Interviewer: We start with a nanobody set against a DUF1905 domain-containing protein from Alphaproteobacteria.

The target is: MSSDIPPLAHIRFTGTVIEWRGPAPFFFIAVPSDLVETVRRAARLASYGWGVVPVQASVNDTAFTTSLFPKDGGYLLPLKVVVRKNAGIALGDTVTVDIQVAGKDGM

The starting design is: EVQLVESGGGVVQPGRSLRLSCAASGFSFDDYLMHWVRQAPGKGLEWIGNIILSISTNYNPSLKSLVTISRDDSTNTLYLQMNSLRAEDTAIYYCARQDLGGKPTLGGLDSWGKGTLVTVSS

Predicted starting complex, target first:
Amino acid sequence: MSSDIPPLAHIRFTGTVIEWRGPAPFFFIAVPSDLVETVRRAARLASYGWGVVPVQASVNDTAFTTSLFPKDGGYLLPLKVVVRKNAGIALGDTVTVDIQVAGKDGM
Amino acid sequence: EVQLVESGGGVVQPGRSLRLSCAASGFSFDDYLMHWVRQAPGKGLEWIGNIILSISTNYNPSLKSLVTISRDDSTNTLYLQMNSLRAEDTAIYYCARQDLGGKPTLGGLDSWGKGTLVTVSS
Repeated sequence: MSSDIPPLAHIRFTGTVIEWRGPAPFFFIAVPSDLVETVRRAARLASYGWGVVPVQASVNDTAFTTSLFPKDGGYLLPLKVVVRKNAGIALGDTVTVDIQVAGKDGM
Repeated sequence: EVQLVESGGGVVQPGRSLRLSCAASGFSFDDYLMHWVRQAPGKGLEWIGNIILSISTNYNPSLKSLVTISRDDSTNTLYLQMNSLRAEDTAIYYCARQDLGGKPTLGGLDSWGKGTLVTVSS
């Protein structure tokens, strides 16, 4: 049977690469405020109980897997070094973002 | 090589507080979530909480008021602060890591420390 189970949410938006500085810089794209509840509903439906939301994502056609994590009432999409290099993106860039939240089927 | 080494366990009196440490090496915290999990004698594993890049923390609702997870990025050290300890908090305490794209389940924690024993004794 199909491995193409429909996502619990599929959002697409334009976002800006932002930085959080700790001992090392971390880079993110924030989920726009008008899409946050869509992600939250999908996370509840998937029964993800540990605060993070596993996603299939792409930025400017570079695909990767990661998790959205909650911050200040919203969600952040983390950008690993390899993703930033492959997509050719840097702090302050505006990028096209595609995020799919999958269910926990097969748990 | 990935290593997670817990410390700070021991015997404590009920009502006291204790801070556990987990020294992490061999991987970049940028790509992982860090978790605390415990196992009381004769019981299953119980998730305590996680921390994501020092930015976001999430807790087991039943323990939320009793624990705080933090980390020091300059030393790659994860901490678990536990307050108002009770006999039922006696357990082996583990730190573990999860890939950012991994499943948020106990089976999705891909590296574990050997644990540190906390005994709460009256």

How does it sit?

Designer: Every structure and binding effect here is computed rather than measured. Numbering runs sequentially along each chain, without an antibody scheme. The binder's His35, Trp47, Asn58, Pro104, Leu106 and Leu109 surround Trp50, on a target loop. In CDR2, Ile52, Leu53 and Ile55 cover an aromatic patch formed by the target's Trp20, Phe26, Phe28 and Phe69. In CDR3, Asp99 makes a salt bridge with target Lys80.

Interviewer: Take glutamine in place of Gly101 and valine in place of Leu109, both in CDR3. The glycine grazes target Thr65, Thr66 and Ser67, and the leucine rests on target Trp50. In what direction, if any, would binding move?

Designer: Sharply downward, by prediction, with no reliable pose. Glutamine may crowd the target strand, or valine may fall short of the tryptophan.

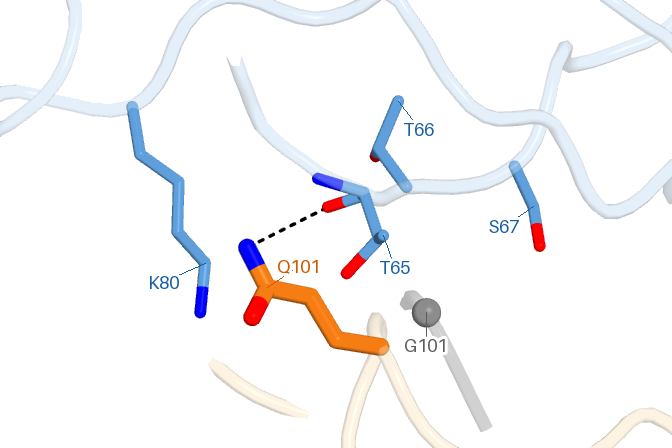
Glutamine in place of Gly101 near target Thr65, Thr66 and Ser67, with the old residue gray, the new orange and the target's blue. Here and below, any dashes link polar atoms that lie close in one sampled model; only those that persist from model to model count as bonds in the text.

Interviewer: Leu33 in CDR1 lies against target Val52. Does aspartate in its place cost us anything?

Designer: Yes, a great deal of predicted binding is lost. The binder has no dependable placement, probably because burying a charge against valine is expensive.

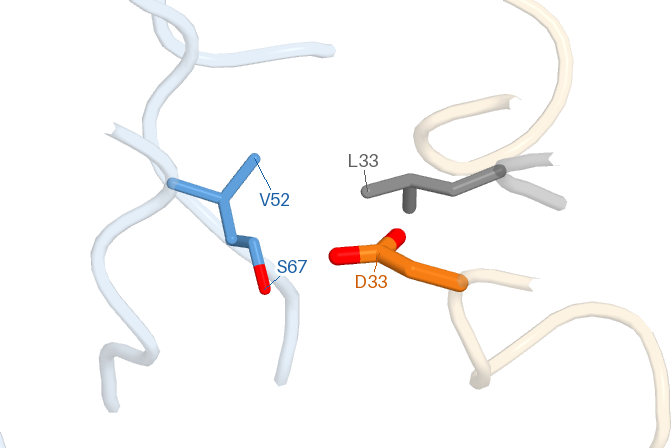
Aspartate in place of Leu33, near target Val52 and Ser67.

Interviewer: Next is arginine in place of Asp30, a CDR1 residue touching target Phe26, with tyrosine in place of Leu109, beside target Trp50. The consequence?

Designer: Decline. The predicted drop is large and the pose uncertain. Either bigger side chain could crowd the interface, and their effects cannot be separated.

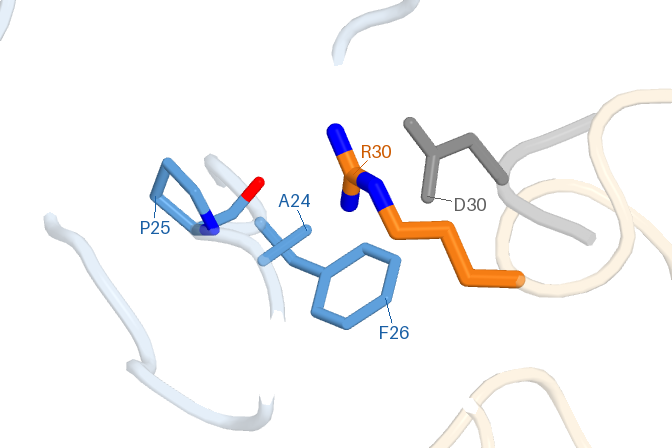
Arginine in place of Asp30, laid onto the earlier pose near target Pro25 and Phe26.

Interviewer: Consider arginine in place of Asp31 and valine in place of Pro104. The CDR1 aspartate meets target Lys80, and the CDR3 proline nestles among target Tyr48, Trp50, Val52 and Pro54. Could this weaken the interaction?

Designer: Yes, it is expected to, and no clear pose emerges. Arginine might repel the lysine, or valine might fit the proline's niche poorly.

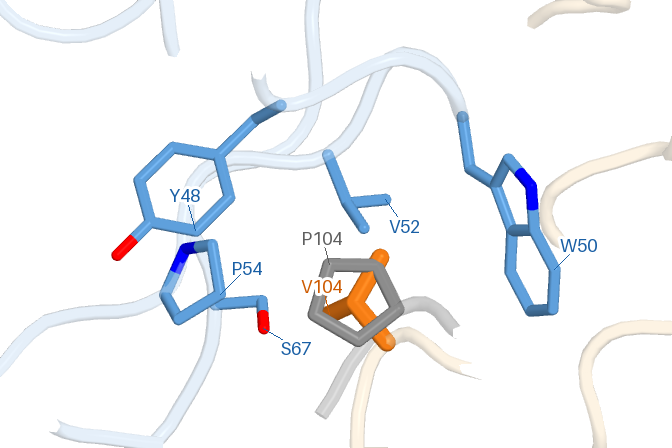
Valine in place of Pro104, among target Tyr48, Trp50, Val52 and Pro54.

Interviewer: Does phenylalanine in place of Leu109, on its own, improve complementarity where the leucine meets target Trp50?

Designer: No, modelled binding worsens. The ring still touches that tryptophan, so the contacts don't explain it. Leucine's shape may simply fit better.

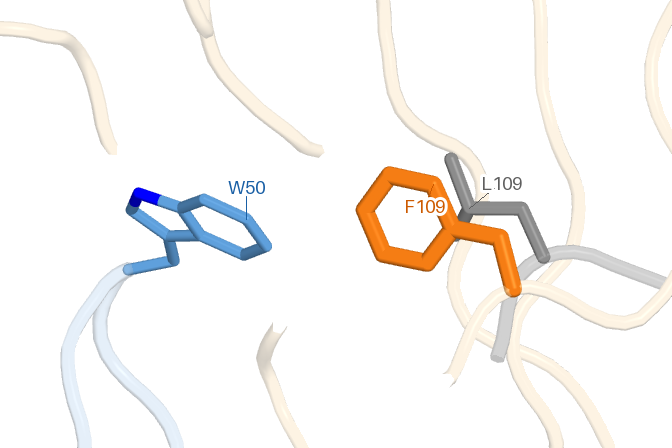
Phenylalanine in place of Leu109, beside target Trp50.

Interviewer: In CDR3, Gln98 brushes target Trp50 and Val52, and Thr105 brushes the same tryptophan. Which way would binding go with aspartate in place of Gln98 and valine in place of Thr105?

Designer: Far downward in the prediction, leaving no trustworthy pose. A charge near those nonpolar residues is a plausible cause, though the valine may contribute.

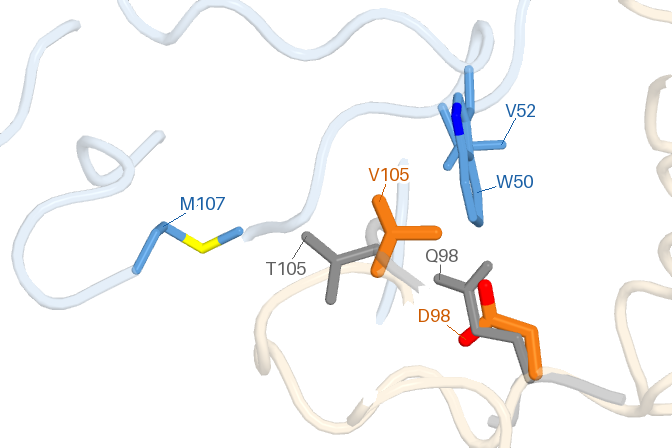
Aspartate in place of Gln98 and valine in place of Thr105, laid onto the earlier pose near target Trp50 and Val52.

Interviewer: Is there a cost to glutamate in place of Lys103, which has no stable target contact, together with serine in place of Pro104, in its niche by target Tyr48 and Trp50?

Designer: Yes, a heavy predicted loss, and the placement is unresolved. Small, polar serine may leave the niche underfilled, but the charge reversal could also matter.

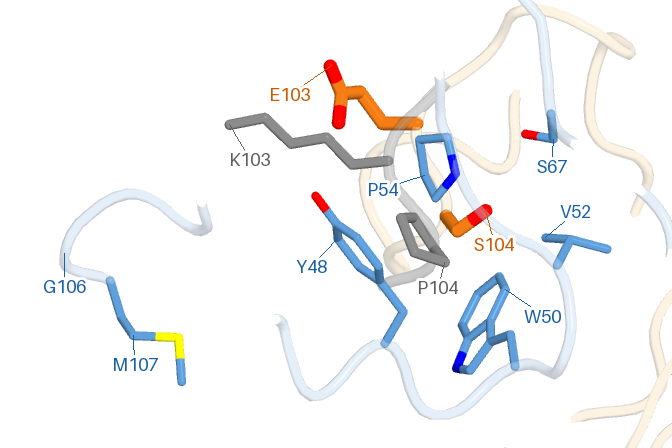
Glutamate in place of Lys103 and serine in place of Pro104, near target Tyr48, Trp50 and Met107.

Interviewer: Ser54 in CDR2 just reaches target Trp20. Give me a verdict on methionine in its place.

Designer: Neutral. Computed binding is about the same. Methionine finds no lasting contact, so its extra surface probably goes unused, and the edit is not kept.

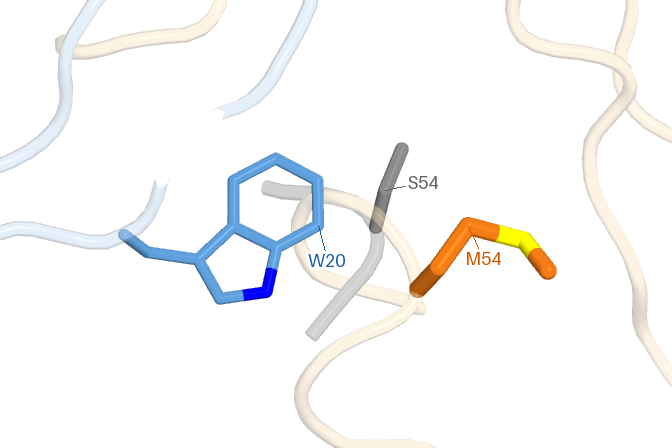
Methionine in place of Ser54, near target Trp20.

Interviewer: His35 in CDR1 presses against target Trp50. Could glutamine in its place weaken things?

Designer: Yes, severely, according to the prediction, with no settled pose. Glutamine can hydrogen-bond much as histidine does, which suggests that the ring's shape matters here.

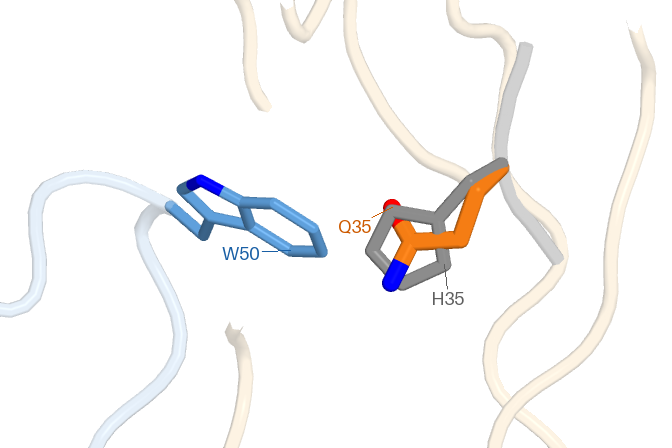
Glutamine in place of His35, beside target Trp50.

Interviewer: Leu100 in CDR3 touches target Pro78 and Lys80, and its backbone hydrogen-bonds to target Ser67. Does isoleucine in its place improve the fit?

Designer: No, predicted binding is essentially unchanged, so leucine stays. Isoleucine keeps that packing and adds target Phe69. It still bonds to the serine, though no longer backbone to backbone, so gain and loss may cancel.

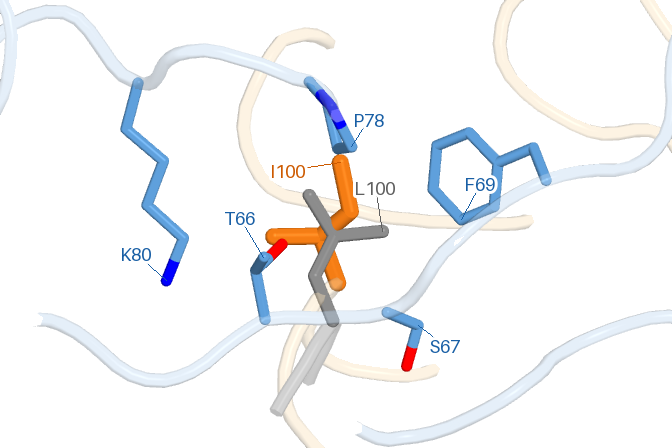
Isoleucine in place of Leu100, near target Ser67, Phe69, Pro78 and Lys80.

Interviewer: Now tryptophan in place of Gln98, which skims target Trp50 and Val52, and methionine in place of Pro104, which contacts both plus target Tyr48 and Pro54. Where does binding move?

Designer: It is predicted to stay roughly put, and the start remains the incumbent. The new tryptophan sits against both residues and methionine keeps the proline's partners, but binder Leu106 leaves target Trp50. One contact may just be replacing another.

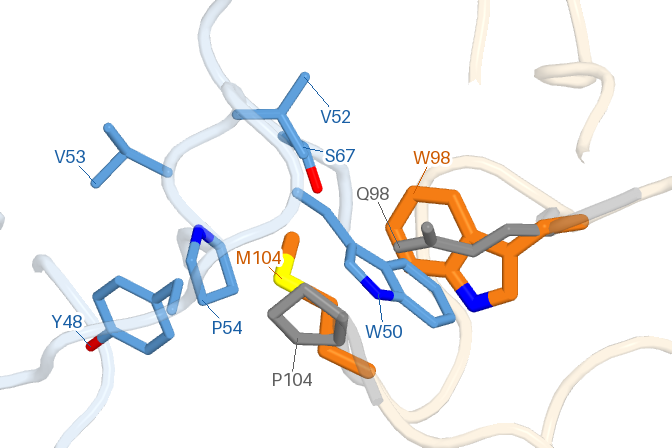
Tryptophan in place of Gln98 and methionine in place of Pro104, near target Tyr48, Trp50 and Val52.

Interviewer: Asn50 in CDR2 hydrogen-bonds to the backbone of target Trp50, and Leu106 in CDR3 leans on that residue. Do glycine in place of Asn50 and asparagine in place of Leu106 cost anything?

Designer: Yes, computed binding falls steeply, without a credible pose. The pair removes a hydrogen-bonding side chain and a greasy one, and either loss could be responsible.

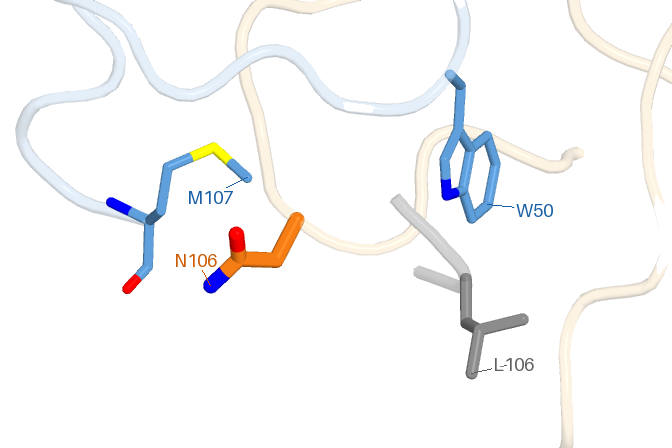
Asparagine in place of Leu106, laid onto the earlier pose near target Trp50 and Met107.

Interviewer: Take aspartate in place of Phe29, a CDR1 residue with no regular target contact, and histidine in place of Gln98, at the edge of target Trp50 and Val52. One word?

Designer: Improvement. That prediction makes this design the incumbent. His98 settles against target Trp50, Asp29 grazes target Phe26, and the pose shifts. Binder Tyr32 gains target Phe26, Phe28 and Phe69, while the losses include binder Asp99's salt bridge and Asp30's packing. Added aromatic contact may explain the gain, but neither edit can be credited alone.

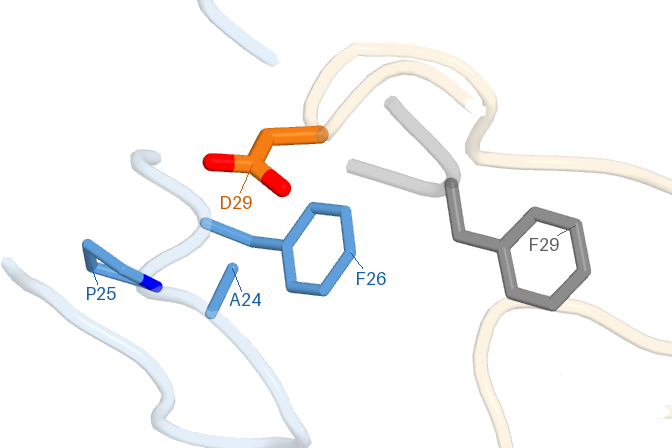
Aspartate in place of Phe29 near target Pro25 and Phe26, with the old binder laid onto the new pose.

Interviewer: In this incumbent, neither Asp31 nor Asp99 holds a steady contact. Could isoleucine in place of Asp31 and glutamate in place of Asp99 weaken the interaction?

Designer: Unlikely; they are predicted to strengthen it, and both carry forward. Ile31 lies on target Phe26 and Pro78, while Glu99 has no consistent partner. Binder Asp29 gains a salt bridge to target Lys80, Ile55 meets target Phe28, and Ser56 bonds to target Pro70's backbone, although Tyr32 loses its aromatic contacts. A nonpolar residue plausibly suits this patch, but the edits aren't isolated.

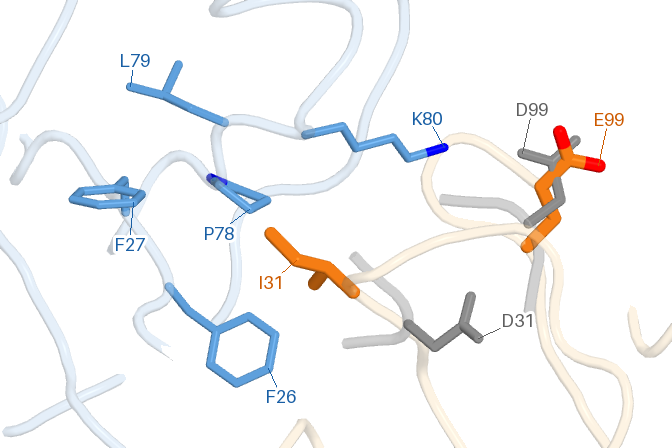
Isoleucine in place of Asp31 and glutamate in place of Asp99, near target Phe26, Pro78 and Lys80.

Interviewer: So binder Asp29 pairs with target Lys80, while Leu53 in CDR2 touches target Phe26. Does tyrosine in place of each improve complementarity?

Designer: No, predicted binding worsens. In a shifted pose, Tyr53 meets target Pro70 and Lys71 and bonds to the proline's backbone, but Tyr29 has no stable partner. Binder Ile31 loses its packing, and Asp30 loses a salt bridge with target Arg84. The new contacts apparently don't repay those losses.

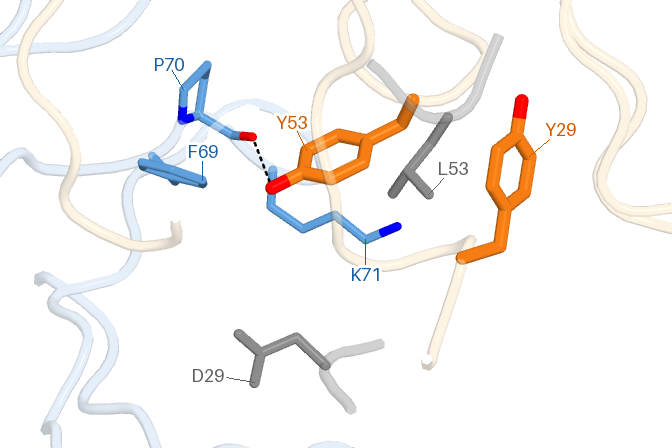
Tyrosines in place of Asp29 and Leu53, with target Phe69, Pro70 and Lys71 and the old binder laid onto the new pose.

Interviewer: In CDR2, Ile52 contacts target Phe69, and Ser56 has that bond to target Pro70. Which way do valine in place of Ile52 and isoleucine in place of Ser56 move binding?

Designer: Downward, as modelled. The new valine touches target Val52 and Phe69, but Ile56 hardly reaches the proline and has no hydroxyl to offer. That lost hydrogen bond may matter, as may the loss of the salt bridges from binder Asp29 and Asp30.

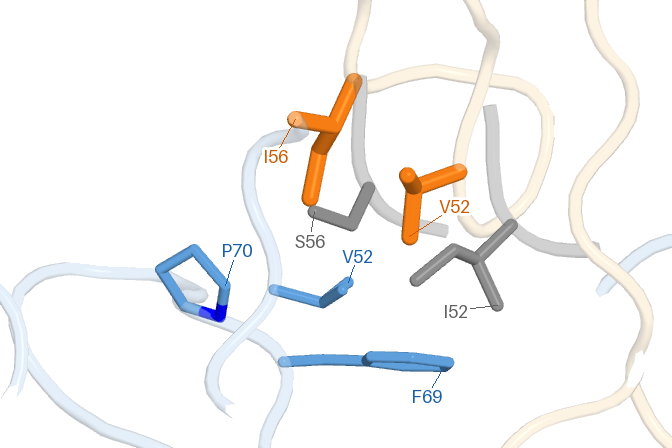
Valine in place of Ile52 and isoleucine in place of Ser56, near target Val52, Phe69 and Pro70.

Interviewer: What about just valine in place of Ser56, the partner of target Pro70? Any cost?

Designer: Yes, predicted binding is lost relative to the incumbent. Valine rests against the proline without the hydrogen bond, and the same salt bridges disappear. Both replacements suggest this spot prefers a small hydrogen-bond donor.

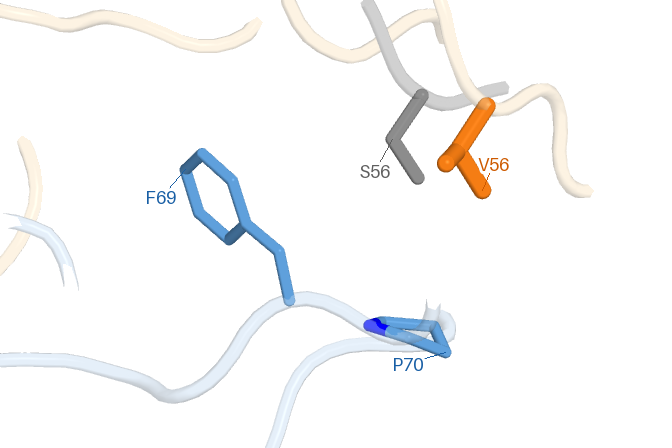
Valine in place of Ser56, near target Phe69 and Pro70.

Interviewer: Binder Leu33 still lies against target Val52. A verdict on isoleucine in its place?

Designer: Improvement. The predicted gain is large, and the edit is kept. Ile33 touches the same valine, binder Ile31 gains target Phe28, and Asp30's salt bridge to target Arg84 goes. Branching nearer the backbone may seat CDR1 better, though the contacts don't explain so big an effect.

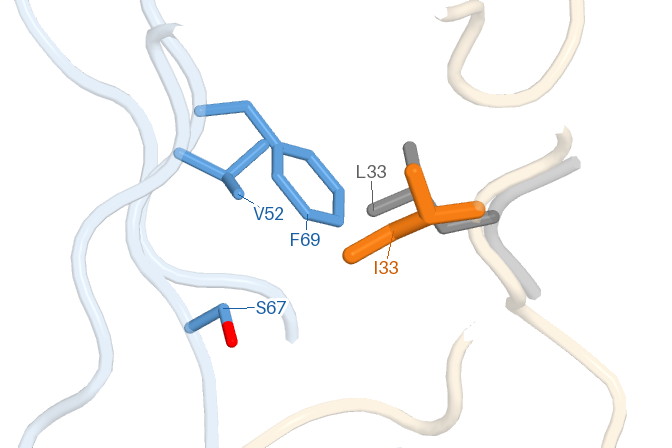
Isoleucine in place of Leu33, near target Val52, Ser67 and Phe69.

Interviewer: Which design is best overall?

Designer: That one, predicted to bind far better than the start, with a confidently modelled interface. It carries Asp29, Ile31, Ile33, His98 and Glu99.

Its sequence is: EVQLVESGGGVVQPGRSLRLSCAASGFSDDIYIMHWVRQAPGKGLEWIGNIILSISTNYNPSLKSLVTISRDDSTNTLYLQMNSLRAEDTAIYYCARHELGGKPTLGGLDSWGKGTLVTVSS

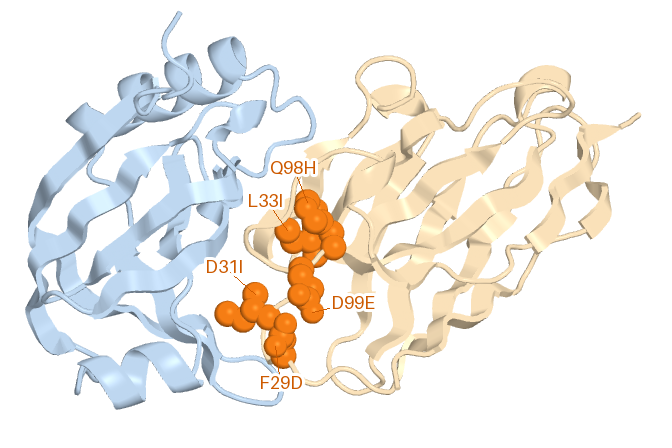
The whole final complex, with the target pale blue, the binder pale orange and side chains that differ from the start as orange spheres.

Interviewer: What does this target want from a binder?

Designer: The predictions favor a close-fitting enclosure for target Trp50: rings at binder His35 and Trp47, nonpolar side chains at Pro104, Leu106 and Leu109, and a hydrogen bond from Asn50. They favor branched aliphatic residues at binder positions 31, 52, 53 and 55 over the aromatic patch, and isoleucine at 33 against target Val52. Binder position 100 takes leucine or isoleucine, and 56 does best with serine bonding to the target's backbone.

They argue against aspartate at binder position 33, glutamine at 35, an aromatic ring at 109 and nonpolar branching at 56. Less certainly, since those edits come in pairs, they also disfavor aspartate at 98 and polar residues at 104 and 106.